The surface this binder covers is formed mostly by helices, with hydrophobic side chains through the middle and polar and charged ones at the edges. It belongs to a bacterial four helix bundle protein, and the binder is an 80-residue minibinder. All structures are predicted, and the verdicts on binding are computed from them, not measured.

Target sequence: MYRFALEIIRFIDELPKGKTTETIDNQPLRSSTSIGANIVEANSVSSKKGFINFFNYALKSANETKFWLGLLRDSGKADKDGSNNLLRETTEIANILASSILTLKGKK

Starting binder: NKKKKKTKKEKEEDKDIKKLEKIDPDSMAYMQALAVNIAILVVERLFKGMGVNVDKIIKALKKQKKPIIKELRKELKELQ

Predicted starting complex, target first:
Amino acid sequence: MYRFALEIIRFIDELPKGKTTETIDNQPLRSSTSIGANIVEANSVSSKKGFINFFNYALKSANETKFWLGLLRDSGKADKDGSNNLLRETTEIANILASSILTLKGKK
Amino acid sequence: NKKKKKTKKEKEEDKDIKKLEKIDPDSMAYMQALAVNIAILVVERLFKGMGVNVDKIIKALKKQKKPIIKELRKELKELQ
Repeated sequence: MYRFALEIIRFIDELPKGKTTETIDNQPLRSSTSIGANIVEANSVSSKKGFINFFNYALKSANETKFWLGLLRDSGKADKDGSNNLLRETTEIANILASSILTLKGKK
Repeated sequence: NKKKKKTKKEKEEDKDIKKLEKIDPDSMAYMQALAVNIAILVVERLFKGMGVNVDKIIKALKKQKKPIIKELRKELKELQ
């Protein structure tokens, strides 16, 4: 459990993110990295409430990722087909996070 | 890009996770299995899709998933 959280954090920290926060072109990678970081943080807490809170943070990061991907697609800076594919995958991840949060709260 | 199909092993793991969710959604093993599955999804679908080389990260995540699934299955046996 604790070792798992450390290895996830280490591998997320090793992602290529040197330029990701410096330009709008790299914002989807930065925000998607935050999805992973918050999921790892969820495994580091000892309470269900804390776990849910980090899943909510992960969901917020997924929504931010959708914002950046849409902006890059609509501004013409990114390929439309590639951006739409990533938007679909991000939306699926956001839906899974939202459903998981409801299940953990007992709302299904 | 084609989505990676789940193996028979991965399908059986997901079935067991779902069983424990229904019986004891407060289980630490369930919550950890949920988190590691979503982490793998993020890496496989978003990071790889953005051009990140994910082979080492995926291998490490799957290695960490093994003891989580083992504990989850132990809990299922004890609850049946």

Each mutant is compared with the parent, the best design so far. Mutations are always in the binder, and the residues they are said to touch are the target's.

We begin with Met31→Tyr, Gly49→Phe and Ile57→Val. Met31 rests against Lys48, Phe51 and Leu104, Gly49 grazes Leu86, and Ile57 meets Phe11. Is this bad news for predicted binding?

Prediction: Yes, very bad news. No reliable complex emerges. The added rings may crowd the interface, but the blame cannot be divided.

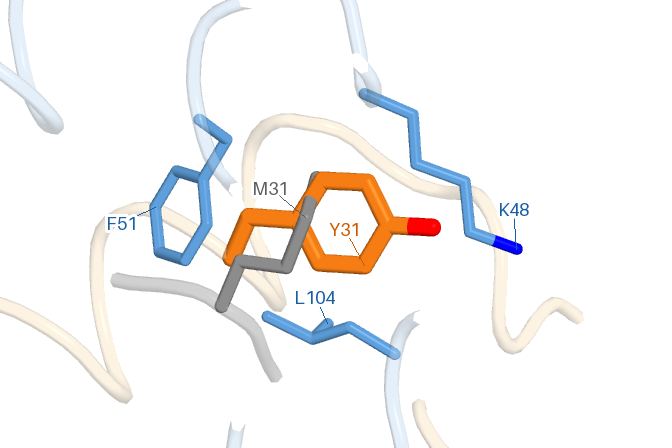
Met31→Tyr beside Lys48, Phe51 and Leu104, with the old side chain gray, the new one orange and the target's residues blue. These views use one predicted model apiece and draw its polar contacts as dashes; the description keeps to bonds found in a majority of the models.

Pro25 brushes Lys48 and Leu104, Gln32 brushes Asn43, and Ile38 sits among Ile39, Phe55, Ile96 and Leu97. With Pro25→Gly, Gln32→Arg and Ile38→Phe, would the modelled binder hold on more firmly?

Prediction: No, far less firmly, and its placement becomes uncertain. Phenylalanine may overfill the hydrophobic site that isoleucine occupies, while glycine may loosen the loop.

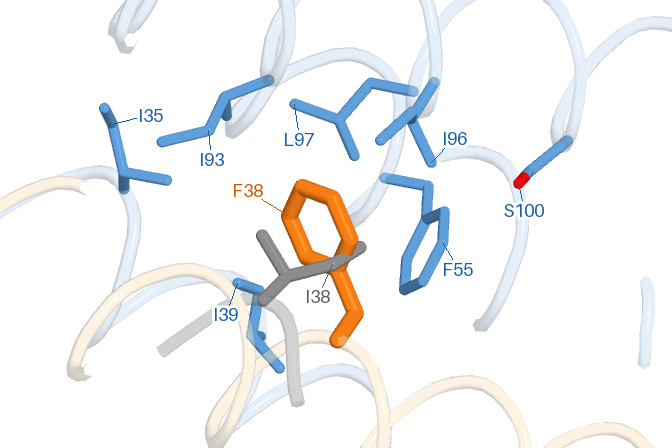
Ile38→Phe among Ile39, Phe55, Ile96 and Leu97.

Take Gln32→Met, Val36→Ala and Ala60→Met. Gln32 skims Asn43, Val36 leans on Phe4, and Ala60 has no lasting partner. Is the set deleterious to predicted binding?

Prediction: Yes, deleterious. Met32 only grazes Asn43 and Phe51, Ala36 leaves Phe4 for a faint touch on Asn43, and Met60 finds nothing. The binder's Met28 gains Ser46, but its Leu34 loses Ser100. Thinner packing may be the cost.

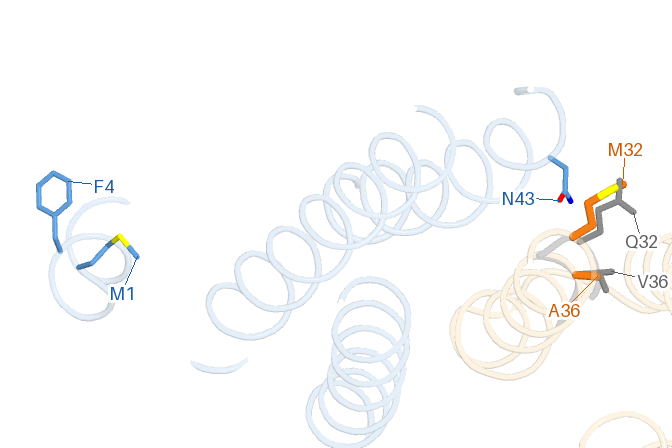
Gln32→Met and Val36→Ala near Phe4 and Asn43.

Arg45 forms salt bridges with Glu89 and Glu92, and Leu46 lies against Glu89, Thr90 and Ile93. What do Arg45→Lys and Leu46→Asn do to computed binding strength?

Prediction: It falls sharply, with no dependable pose. Lysine keeps the charge, so the likelier culprit is a polar amide where leucine covered a nonpolar patch.

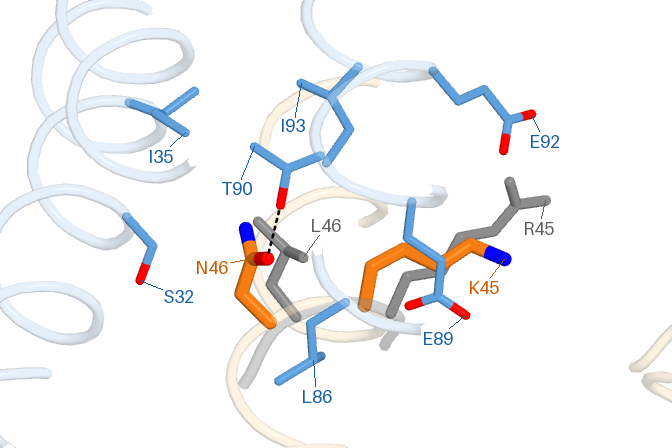
Arg45→Lys and Leu46→Asn near Glu89, Thr90, Glu92 and Ile93.

Now consider Lys3→Arg, Val36→Ile and Ala39→Leu. Lys3 pairs with Glu92 but lies near the like-charged Arg88, Val36 contacts Phe4, and Ala39 just reaches Ile39. Does this spell trouble for the modelled interaction?

Prediction: No, it is good news, and this mutant becomes the parent. Arg3 bridges to Glu89 and Glu92. Ile36 merely brushes Asn43, but Leu39 settles against Phe4 and Gly36. Better charge pairing and a better-filled space could both contribute.

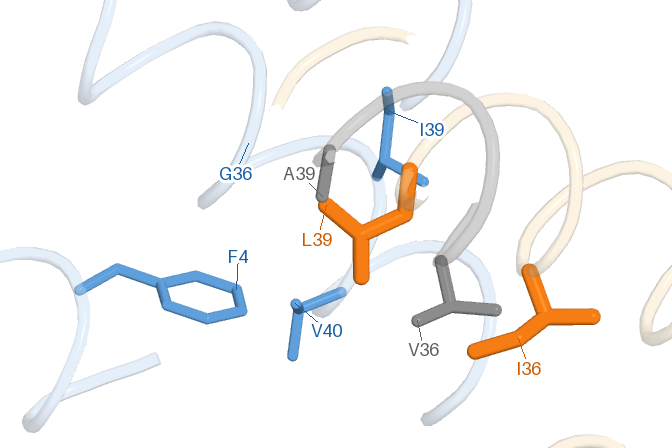
Val36→Ile and Ala39→Leu near Phe4, Gly36 and Ile39.

Met28 lightly touches Val45 and Ser46, while Val42 nestles against Ile35 and Ile93. Would Met28→Phe with Val42→Ala give a firmer predicted grip?

Prediction: No, a much weaker one. Phe28 lies against Ser46 and Ser47, but Ala42 loses Ile35 and scarcely reaches Ile93. Contact with a polar loop probably cannot repay a gap in the hydrophobic center.

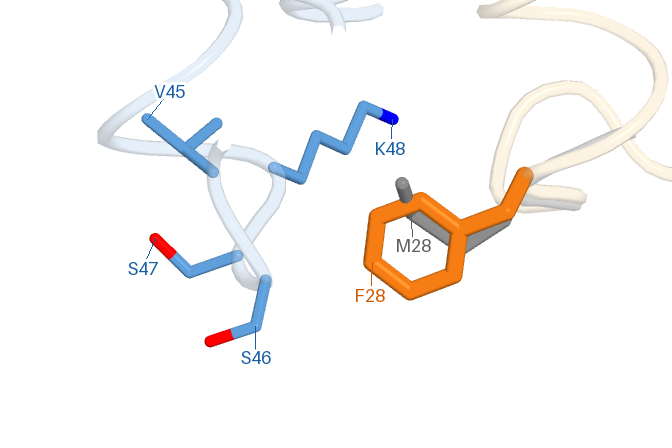
Met28→Phe beside Val45, Ser46 and Ser47.

Tyr30 grazes Thr103 and Leu104, Ala35 faces Phe51 and Phe55, and Met50 contacts Phe11 and Leu86. Are Tyr30→Leu, Ala35→Val and Met50→Tyr harmful to computed binding?

Prediction: Yes, severely. The binder finds no convincing position. One possibility is that branched valine lacks room against the target's aromatic rings.

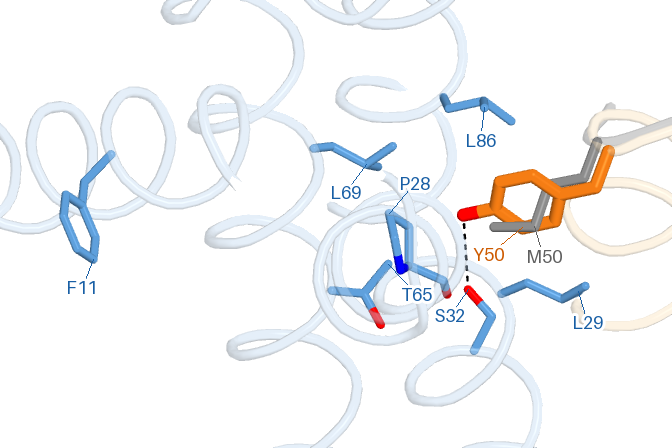
Met50→Tyr near Phe11, Pro28, Leu29 and Leu86.

Next come Gln32→Glu, Leu34→Phe and Gly51→Val. Gln32 brushes Asn43, Leu34 rests on Phe55 and Ser100, and Gly51 skims Phe11. What is their impact on predicted binding strength?

Prediction: It decreases greatly, leaving the pose unresolved. A new charge, a larger ring and a less flexible loop residue are all possible causes.

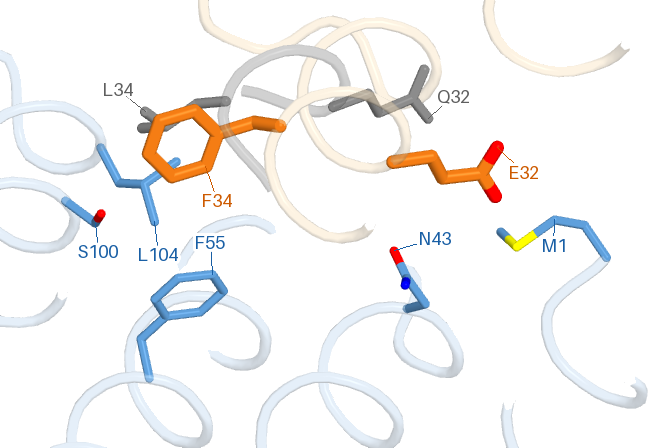
Gln32→Glu and Leu34→Phe near Asn43, Phe55 and Ser100.

Arg3 pairs with Glu89 and Glu92, Ile36 grazes Asn43, and Leu39 meets Phe4 and Gly36. Are Arg3→His, Ile36→Leu and Leu39→Ile bad news for modelled binding?

Prediction: Yes, bad news. His3 has no steady partner, Leu36 still grazes Asn43, and Ile39 keeps Phe4 while trading Gly36 for the target's Ile39. The lost salt bridges or the altered branching may be responsible.

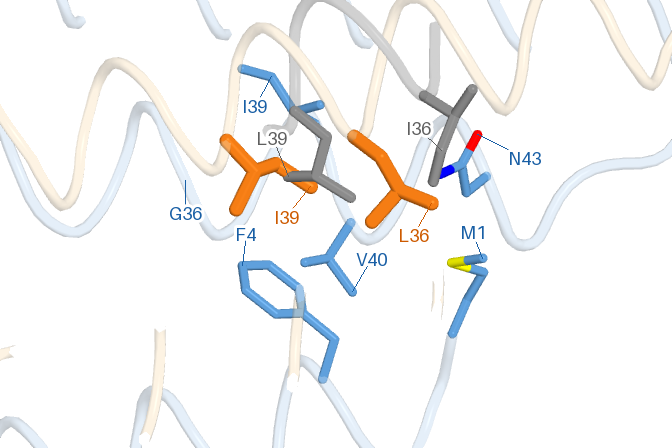
Ile36→Leu and Leu39→Ile near Phe4, Gly36, Ile39 and Asn43.

Suppose we make Gln32→Arg and Phe47→Leu. Gln32 just reaches Asn43, and Phe47 spreads across Phe4, Ile8, Ser32 and Thr33. Is the binder expected to hold more firmly?

Prediction: Yes, more firmly, and both mutations are carried forward. Arg32 brushes Asn43, Val45 and Phe51. Leu47 keeps only Ser32, which the binder's Met50 now also meets, so the smaller side chain may let the helix seat better. Arg32 also appeared in the second mutant, whose failure now points toward its other mutations.

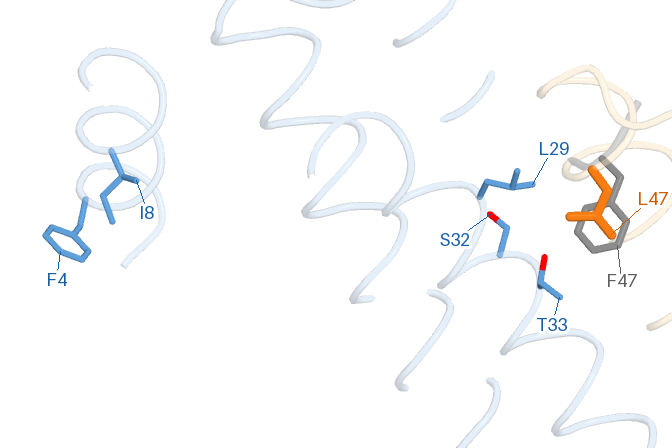
Phe47→Leu near Phe4, Ile8, Ser32 and Thr33.

Met28 rests on Ser46, Arg32 skims Asn43, Val45 and Phe51, and Val42 contacts Ile35 and Ile93. Are Met28→Asn, Arg32→Tyr and Val42→Ser deleterious in the model?

Prediction: Yes, strongly, and no trustworthy complex forms. Serine, like alanine earlier, probably leaves the space between the target's isoleucines underfilled, though both times the binder's Met28 changes too.

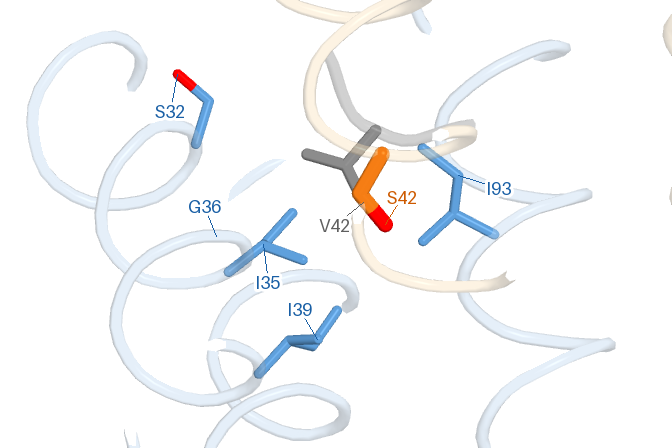
Val42→Ser near Ile35 and Ile93.

Glu13 and Asp24 make no lasting contact, while Ala35 presses against Phe51 and Phe55. How do Glu13→Asp, Asp24→Asn and Ala35→Gly affect computed binding strength?

Prediction: It increases, and this is the new parent. Asp13 and Asn24 remain out of contact, and Gly35 lightly touches Ile39, Asn43, Phe51 and Phe55. The binder's Arg32 now hydrogen-bonds with Asn43, and its Met28 reaches Ser47. Glycine usually destabilizes a helix, but here removing a methyl group may allow a closer approach.

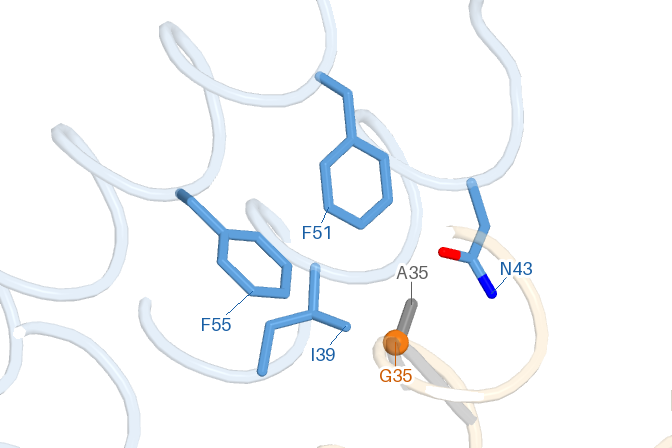
Ala35→Gly facing Ile39, Asn43, Phe51 and Phe55.

Arg3 bridges to Glu89 and Glu92, and Leu46 sits against Ser32, Thr90 and Ile93. Do Arg3→Lys and Leu46→Arg bode ill for predicted binding?

Prediction: Yes, very ill, with no credible pose. The starting binder managed with Lys3, so suspicion falls on burying a charge at position 46, in keeping with the earlier asparagine result.

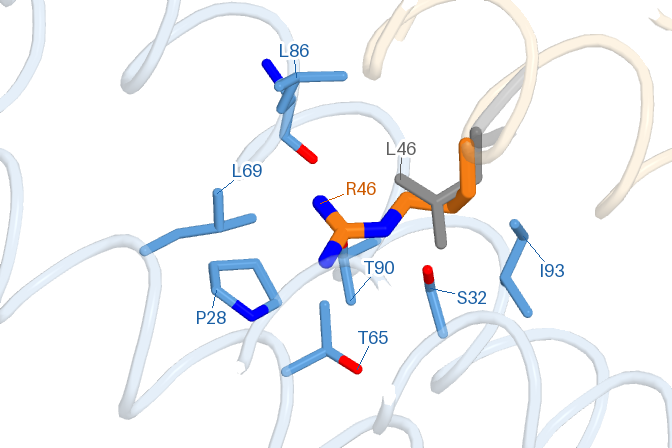
Leu46→Arg near Ser32, Thr90 and Ile93, with the mutant laid onto the parent's pose.

Try Arg3→Ala and Arg32→Ile. Arg3 has its glutamate partners, and Arg32 lies along Asn43, hydrogen-bonding to the backbone there and at Val45. Would the modelled hold be firmer?

Prediction: No, far weaker, and the binder cannot be placed with confidence. Alanine cannot form salt bridges, and isoleucine's side chain cannot donate hydrogen bonds. Either loss could matter.

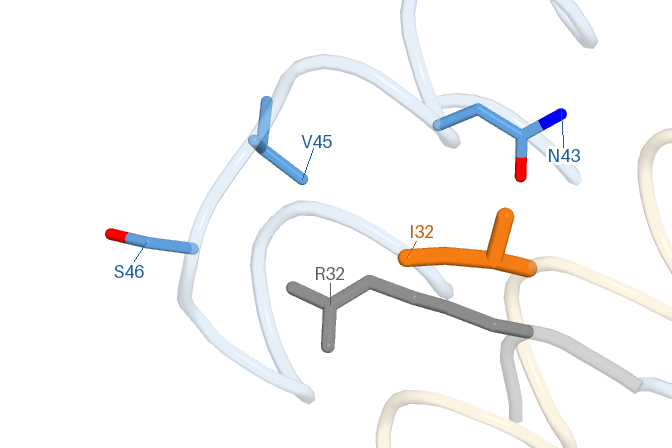
Arg32→Ile beside Asn43, Val45 and Ser46.

Arg3 pairs with Glu89 and Glu92, Pro25 grazes Lys48 and Leu104, and Met50 lies among Pro28, Leu29, Ser32, Leu69 and Leu86. Are Arg3→Leu, Pro25→Thr and Met50→Tyr deleterious to computed binding?

Prediction: No, they are about neutral, and the parent stays. Leu3 loses the salt bridges, but Thr25 hydrogen-bonds to Lys48. Tyr50 keeps its neighbors except Leu69 and hydrogen-bonds to Ser32 and the Pro28 backbone, while the binder's Leu34 regains Ser100. Gains may offset losses. Arg3 thus seems replaceable, and Tyr50 looks less likely to explain the earlier failure that included it.

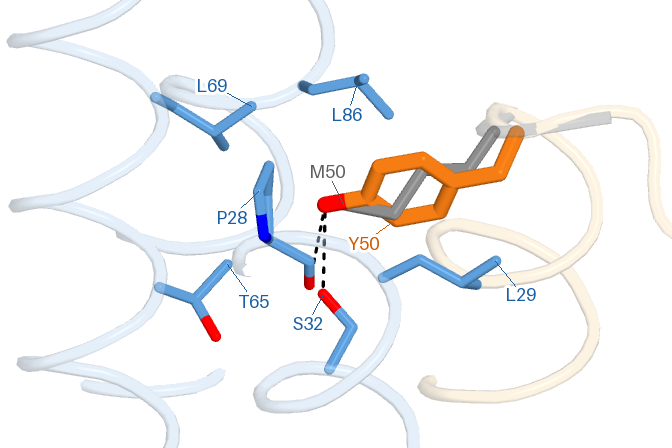
Met50→Tyr among Pro28, Leu29, Ser32, Leu69 and Leu86.

Asn1 has no steady partner, Glu21 rests on Thr103, and Ile36 brushes Asn43. What becomes of predicted binding strength with Asn1→Gln, Glu21→Gln and Ile36→Tyr?

Prediction: It decreases. Gln1 grazes Asn85, Gln21 keeps Thr103, and the binder's Pro25 gains a backbone hydrogen bond to Lys48. Tyr36 lies against Asn43, while the binder's Arg32 loses its packing and a hydrogen bond there. The ring may be displacing the arginine.

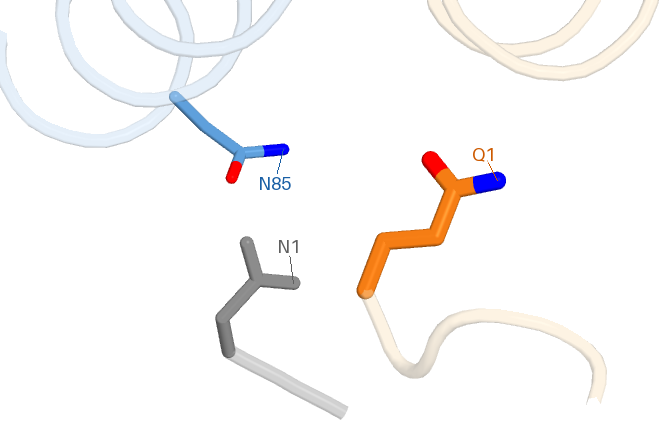
Asn1→Gln near Asn85, with the parent laid onto the mutant's pose.

Arg3 reaches Glu89 and Glu92, and Leu39 sits over Gly36. Are Arg3→Tyr and Leu39→Tyr unwelcome news for modelled binding?

Prediction: Yes, unwelcome. Tyr3 finds no lasting partner, and Tyr39 covers Gly36 and Val40. Farther off, the binder's Glu21 loses Thr103 and its Tyr30 loses Leu104, suggesting that the larger ring tilts the binder.

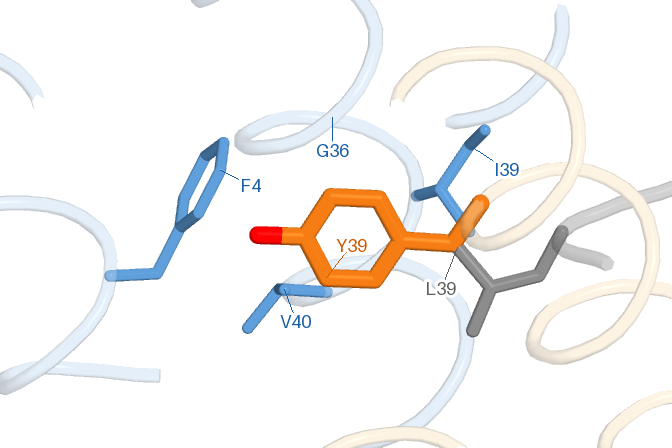
Leu39→Tyr near Gly36 and Val40.

Glu21 contacts Thr103, Tyr30 contacts Leu104, and Met31 fits among Lys48, Phe51 and Leu104. Would Glu21→Pro, Tyr30→Arg and Met31→Phe tighten the predicted grip?

Prediction: No, it loosens drastically, and no clear binding mode remains. Proline can break a helix, and arginine is a poor partner for leucine. As in the first mutant, a rigid ring may also fit badly where flexible methionine lay.

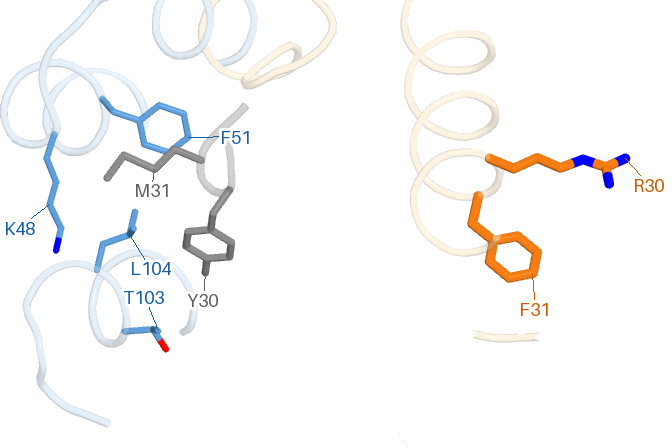
Tyr30→Arg and Met31→Phe near Lys48, Phe51 and Leu104, with the mutant laid onto the parent's pose.

Asp26 forms a salt bridge with Lys48, Gly35 skims Ile39, Asn43, Phe51 and Phe55, and Ile36 grazes Asn43. Are Asp26→Met, Gly35→Lys and Ile36→Phe deleterious to computed binding?

Prediction: Yes, highly, with no believable pose. Methionine cannot keep the salt bridge, and lysine probably has no room at position 35, where even valine accompanied a large loss.

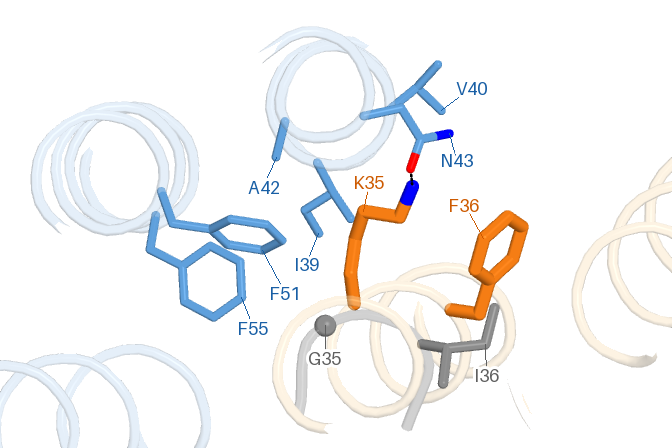
Gly35→Lys and Ile36→Phe near Ile39, Asn43, Phe51 and Phe55.

The best design is therefore the last parent, carrying Lys3→Arg, Glu13→Asp, Asp24→Asn, Gln32→Arg, Ala35→Gly, Val36→Ile, Ala39→Leu and Phe47→Leu. It is predicted to bind far better than the start, with a confidently modelled interface.

Final binder: NKRKKKTKKEKEDDKDIKKLEKINPDSMAYMRALGINILILVVERLLKGMGVNVDKIIKALKKQKKPIIKELRKELKELQ

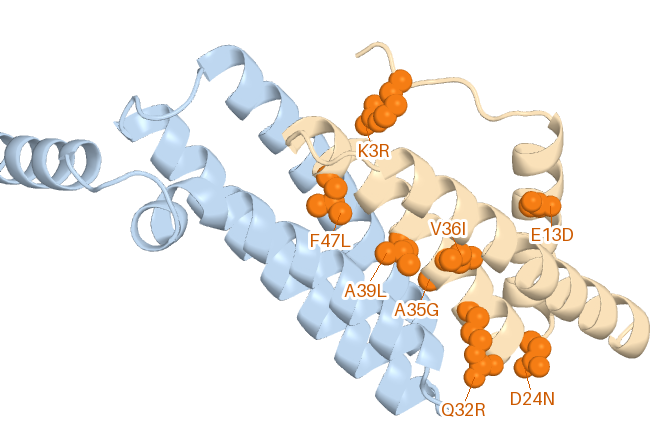
The final complex, with the target pale blue, the binder pale orange and side chains that differ from the start as orange spheres.

What does this target want? Since mutations always come in groups, each preference is an inference. The predictions favor a binder whose second helix presents medium-sized nonpolar side chains: Met31 at the target's Phe51 and Leu104, Leu34 and Ile38 at its Phe55, and Val42 and Leu46 at its Ile93. Leucine suits binder positions 39 and 47, methionine or perhaps tyrosine suits 50, and 35 does best with glycine.

At the edges, the predictions favor the binder's Arg32 hydrogen-bonding to the target's Asn43 and Val45, and Asp26 pairing with its Lys48. The binder's Arg3 and Arg45 face the acidic patch around the target's Glu89, although Arg3 can apparently be traded for contacts elsewhere. The predictions disfavor aromatic rings at binder positions 31, 34, 36, 38 and 39, bulk at 35, a smaller residue at 42, and polar or charged side chains at 46.